# Redesigning a minibinder for the kinase RsbW

The target was the serine/threonine-protein kinase RsbW from Pseudonocardia.

Target sequence: MFEQTGSPPGPPGPRDGTMPGTAWGIRVPGEAWTVGLVRGALRVWLGTVGWADGHTDDIVTATVEALIHALQHAHPTRIEGGPLWLEAGVVASPGSRHVEIALRPGGATSADELPAPVRDLTAAVDVHPTDGPAWDSHVLLRSHPNP

Starting minibinder: MSKEEKKKKIKGLKKLIKKIRKVLKSDPEEFPHYAKKAMISYAKVDYGPESGSPSPDQVDRILQSMSEDMRRKYFKELLKDVKKELKKLEKELK

Computed backbone of the complex, before any changes:
């Protein structure tokens, strides 16, 4: 059973090194009212995986800014906003952990096109173009590490 | 935001708080019904009537992306955020 016939491939997930049981994802319509709902769900997920309060606001703000950008620039010719996928996971390294967030479509061709908070509040931002239209890109955010 | 718009949002936020409290007090059988009403109300207050509103099916998909534990925590955190916004707007009207 296909997820939806004709749907674009999902975003590149935070798969390599993802700690078991931390993967989370949400698929939403491309509508402005989803921003607050995604923000809230992400905050709860970060709490569930034990992410430190001091770093929660940064990755949440960066993700919300990327989401708003995607809402404004993805699916520019659709009558209704197309779906957006957000996936998250925790990646372990020796002595630390970080959060990876993947958003598709990203609405951007490079990290420089994203709002400054996306880059300023994360350790890394990658934008992966596709063979499709420029707005159908994958945006990957990596949080600053926590112990 | 105009003074009149702030007054309307304050009224909406007060009603939303009551709906979220109802969600948090509901039993598991009633929870989906009240949760959908609260999420629809939140979307209208946060983005205004012209931004459109979610359908019940769209809200169901969003809720299903969260575990049951996440759902209740979501509404607890939402209540905190809505109270903060209400306090901010009331202060701005003084």

Every structure and every effect on binding described here was computed, not measured.

## Round 1: S65L

We begin in the binder's third helix, where S65 hydrogen-bonded to the backbone of the target's W24 and lay against I26. With leucine there, the design was expected to be a weaker binder, and it could not be placed reliably on the target. Leucine has no hydroxyl, so losing that bond may have mattered.

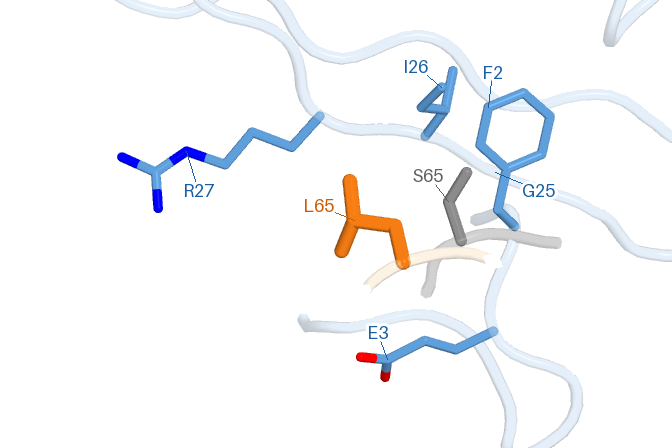
S65L near the target's G25, I26 and R27, with the old side chain gray, the new one orange and target residues blue. Dashes in these pictures mark polar contacts in a single prediction; the text counts only contacts that most of the models share.

## Round 2: G52Y

G52, in a binder loop, only grazed the target's W33. Tyrosine brought a predicted loss and left the binding arrangement uncertain. Perhaps the loop had no room for so large a ring.

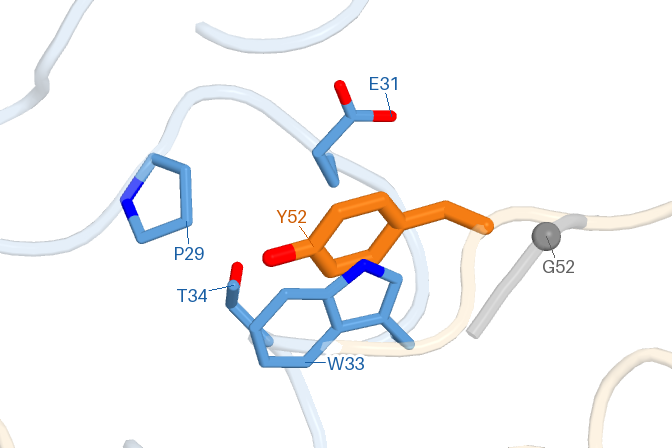
G52Y laid onto the earlier design's pose, near the target's P29, E31 and W33.

## Round 3: P54Y, S65I and Y74L

The binder's P54 rested on the target's W33, S65 bonded to the backbone of W24, and Y74 covered L37, G40 and A41. Replacing all three gave a predicted loss, with no dependable model of the complex. The serine hydroxyl was gone again, but any of the substitutions could have been responsible.

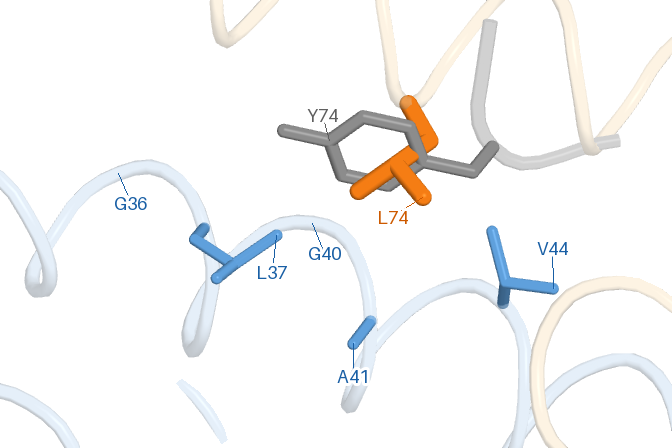
Y74L with the target's G36, L37, G40, A41 and V44.

## Round 4: M70F

Now consider M70, in the binder's fourth helix, which nestled against the target's W24, V44 and W45. Phenylalanine produced a large predicted gain, and this became the working design.

The ring met the target's W24, A41 and V44, and probably filled this hydrophobic patch more firmly than flexible methionine. Elsewhere, the binder's Y42 gained a hydrogen bond and D46 a salt bridge, both to the target's R39, while some contacts with L37 and P29 disappeared.

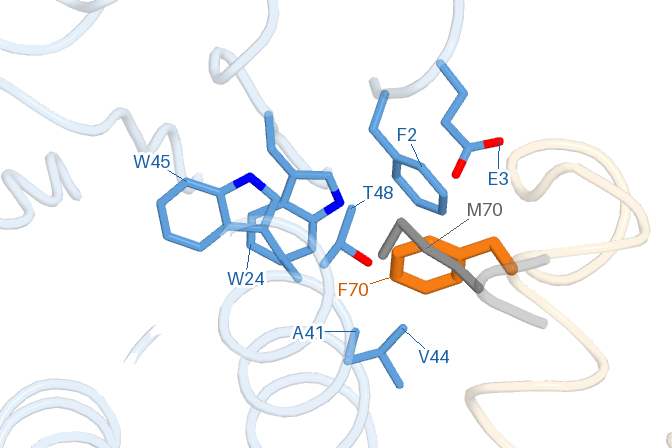
M70F among the target's W24, A41, V44 and W45.

## Round 5: E77Q

Farther along that helix, E77 touched the target's V44. The glutamine version was expected to be a stronger binder and was carried forward.

Q77 reached both V44 and R43 on the target, while the binder's Y42 lost its bond to R39. Removing a negative charge beside an arginine is no obvious advantage, so the contacts leave this result largely unexplained.

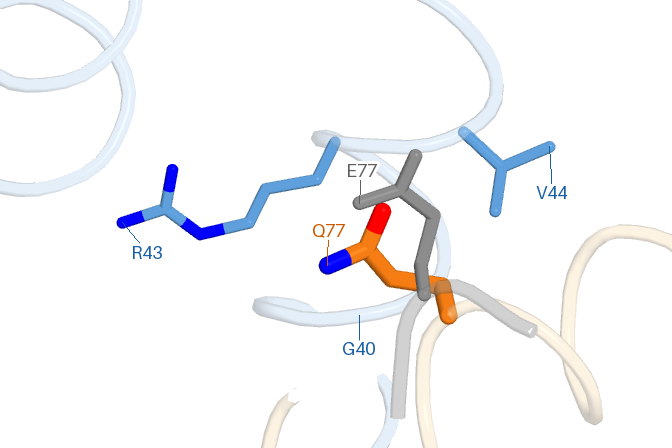
E77Q beside the target's G40, R43 and V44.

## Round 6: F70Y

In the working design, the binder's F70 contacted the target's W24, A41, V44 and W45. Adding a hydroxyl to its ring caused a large predicted loss.

Tyrosine hydrogen-bonded to the backbone of the target's A41 and kept V44, but left both tryptophans. Notice that even with a new salt bridge from the binder's D81 to the target's R43, the polar gains apparently could not replace that hydrophobic packing.

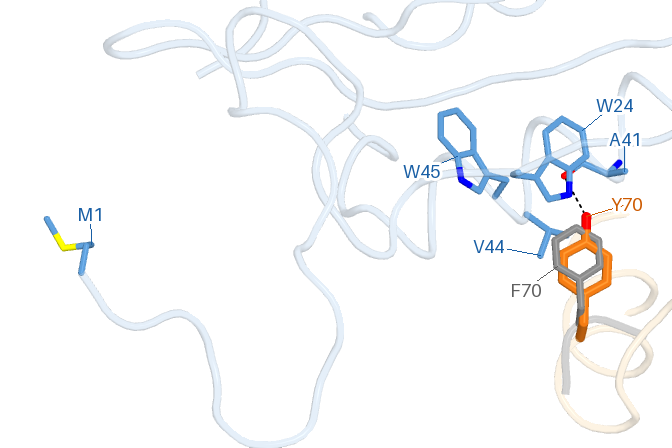
F70Y with the target's W24, A41, V44 and W45.

## Round 7: F70H

Next, histidine replaced the same phenylalanine, the binder's link to the target's W24, A41, V44 and W45. This design was expected to be a much weaker binder, and its placement was unreliable. A smaller, more polar ring likely suited the greasy patch poorly.

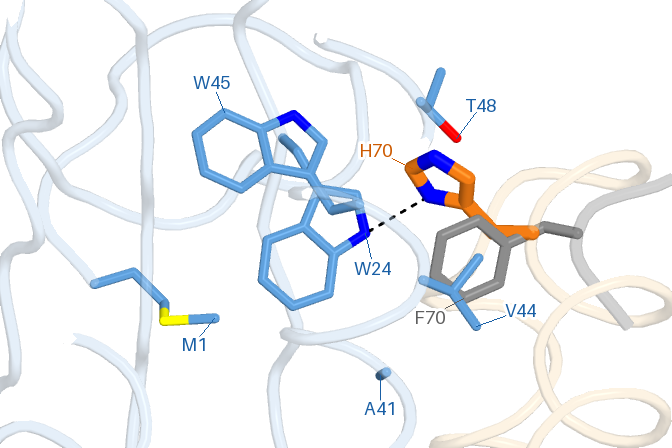
F70H near the target's W24, A41, V44 and W45.

## Round 8: G52P, Q58E and M66Q

These three binder residues made only glancing contacts with the target: G52 with W33, Q58 with P29, E31 and W33, and loop residue M66 with L37. Together the substitutions yielded a predicted gain, and all entered the working design.

P52 had no consistent partner, and E58 just brushed the target's P29. Q66, however, hydrogen-bonded to the target's W24 and the backbone of G25. The binder's Y47 and R61 also gained bonds to the target's backbone, at A32 and R27 respectively. Glutamine's amide plausibly suited the exposed strand, though we cannot credit it alone.

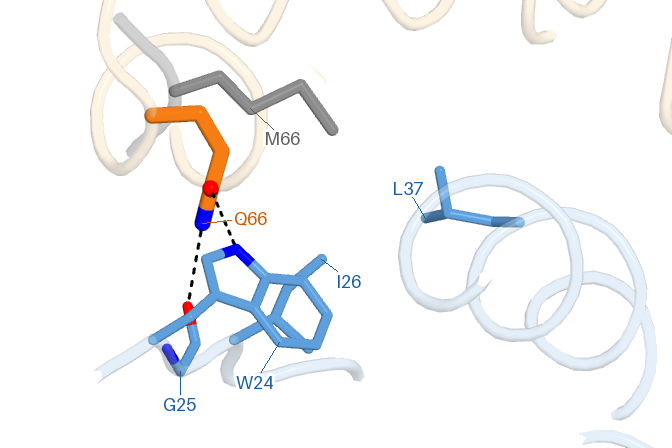
M66Q beside the target's W24, G25 and I26.

## Round 9: V59T, Q66M and K73F

On the binder's third helix, V59 skimmed the target's W33; Q66 held its bonds to W24 and G25, and K73 leaned on V44. Changing them together meant a large predicted loss, with no trustworthy pose. Methionine could not reproduce the amide's bonds, which is one possible cause among three.

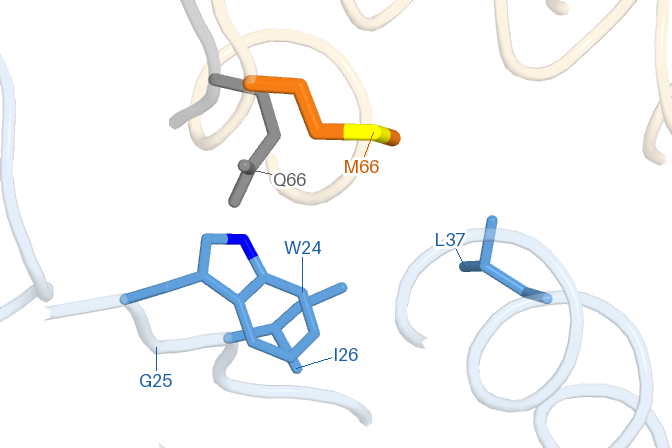
Q66M near the target's W24, G25 and I26.

## Round 10: A43R, Y74H and Q77R

The binder's A43, in the second helix, sat against the target's W33. Y74 spanned the target's L37, G40, A41 and V44, and Q77 lightly touched V44. The triple variant was expected to be a far weaker binder and found no convincing position. Bulky, charged arginine might have crowded the tryptophan, or histidine might have covered the helix poorly.

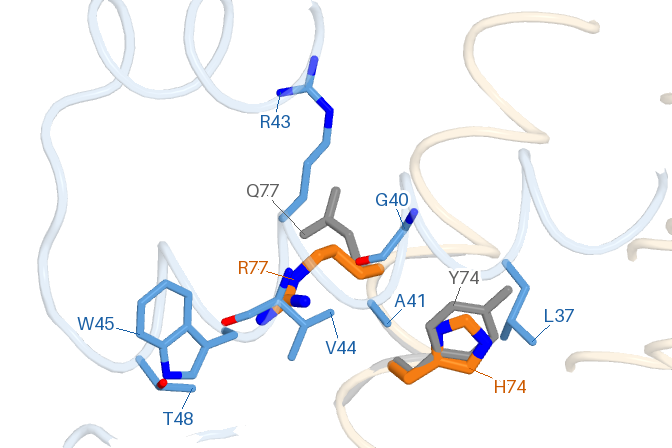
Y74H and Q77R laid onto the earlier design's pose, near the target's L37, G40, A41, R43 and V44.

## Round 11: D46S, P54M and E58W

Here the binder's D46 grazed the target's G36, P54 rested on W33, and E58 brushed P29. The combination came out as a predicted loss.

S46 made no lasting contact, M54 stayed on the target's W33, and W58 spread across R27, V28, P29 and P83. Meanwhile, the binder's R61 lost its hold on the target's R27, including the backbone bond. The new tryptophan may have displaced a more useful interaction.

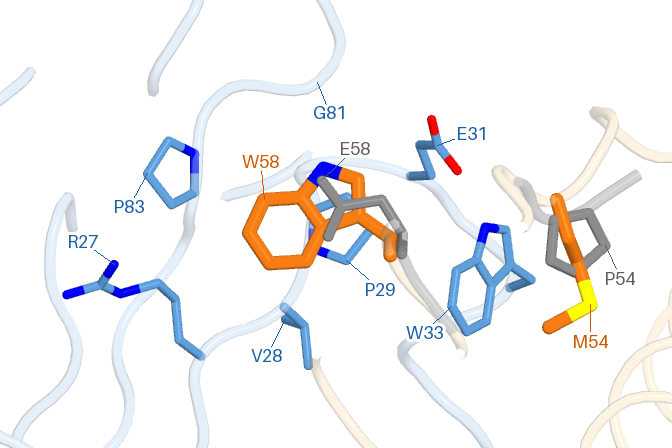
E58W and P54M with the target's R27, V28, P29, W33 and P83.

## Round 12: S41F, Y42H and E50I

In the binder's second helix, Y42 lay against the target's G36, while its neighbor S41 and loop residue E50 had no regular target partners. The result was a predicted gain, and all three substitutions were kept.

Neither F41 nor H42 engaged the target consistently, and I50 only skimmed its A32. But the binder's Y47 moved its hydrogen bond from the target's A32 backbone to that of G36, and S51 bonded to A32 instead. The benefit may have been indirect, through a reseating of this helix and loop.

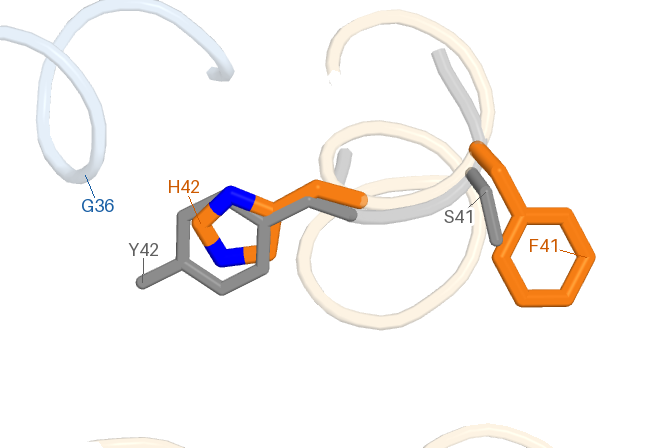
Y42H and S41F with the target's G36.

## Round 13: P52D, F70Y and Y74A

By now the binder's P52 contacted the target's E31. F70 still occupied the patch around W24 and W45, and Y74 covered L37, G40 and A41. Substituting all three led to a large predicted loss and an unresolved binding mode. F70Y had already fared badly alone; stripping away the ring at 74 and putting an acid near the target's E31 may have added to the cost.

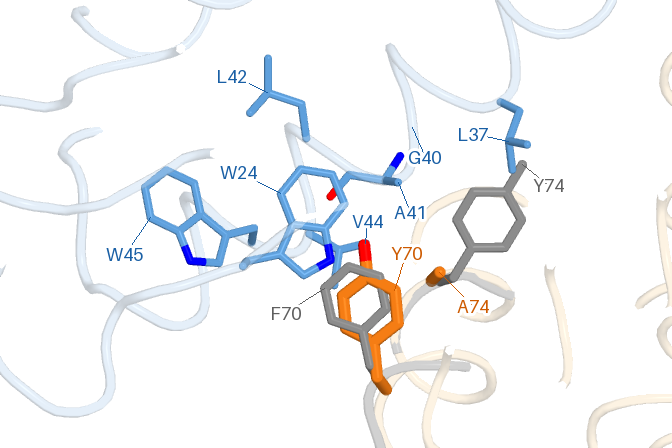
F70Y and Y74A laid onto the earlier design's pose, near the target's W24, L37, A41, V44 and W45.

## Round 14: Q77K

The binder's Q77 had only a light contact with the target's V44. Lysine left predicted binding about the same, so the working design kept glutamine. K77 settled against that valine, while the binder's S51 lost its bond to the target's A32. This peripheral position seemed to tolerate either side chain.

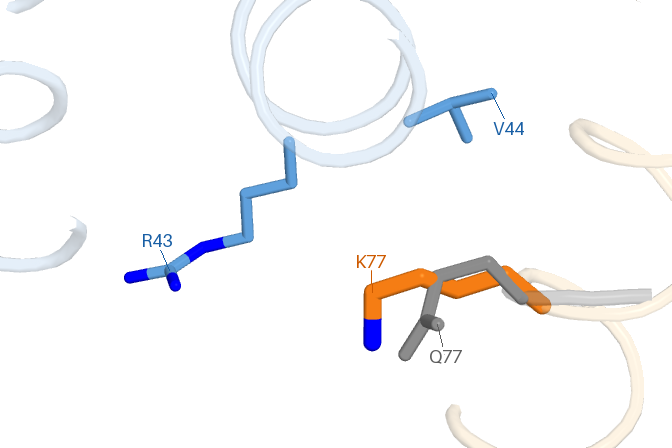
Q77K beside the target's R43 and V44.

## Round 15: F70L

Leucine then replaced the binder's F70, which touched the target's W24, A41, V44 and W45. Predicted binding was essentially unchanged, and phenylalanine stayed. L70 retained both tryptophans and the valine, suggesting that a well-fitting nonpolar shape mattered more than aromaticity.

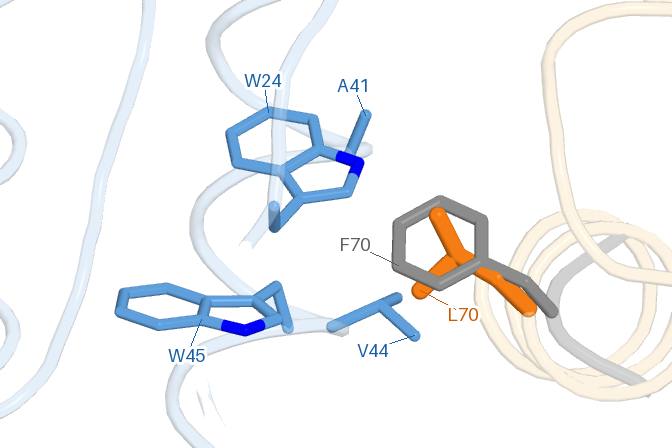
F70L among the target's W24, A41, V44 and W45.

## What the target wants from a binder

The best design was the one from round 12, carrying S41F, Y42H, E50I, G52P, Q58E, M66Q, M70F and E77Q. It had a confidently modelled interface and was expected to be a much stronger binder than the start.

Final minibinder: MSKEEKKKKIKGLKKLIKKIRKVLKSDPEEFPHYAKKAMIFHAKVDYGPISPSPSPDEVDRILQSQSEDFRRKYFKQLLKDVKKELKKLEKELK

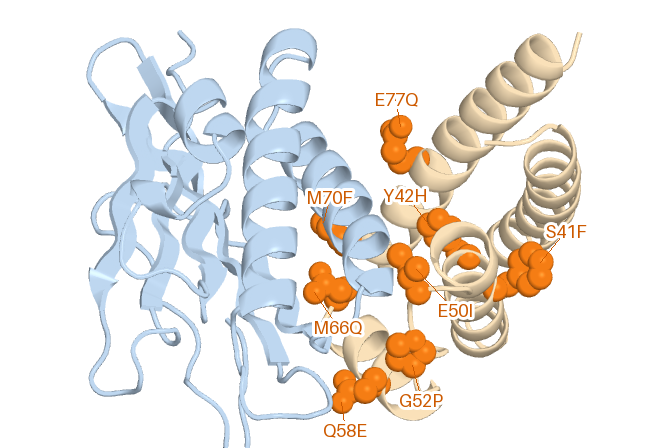
The final complex, with the target pale blue, the binder pale orange and side chains that differ from the start as orange spheres.

The predictions most clearly favor phenylalanine or leucine at binder position 70, against the target's W24, V44 and W45. Beside it, Y74 covered the target's L37, G40 and A41, and K73 flanked V44. The binder's small A43, aromatic Y47 and P54 surrounded the target's W33. Keeping these looks prudent, though none was tested alone.

Around this hydrophobic core, the predictions favor designs with side chains that can hydrogen-bond to the target: binder S65 and Q66 near W24 and G25, R61 at R27, and Y47 and S51 along the A32 to G36 backbone. At binder position 77, they favor glutamine or lysine over glutamate. They argue against polar rings at 70, tyrosine at 52 and leucine at 65, and, less certainly, against added bulk at 58 that costs an existing backbone bond.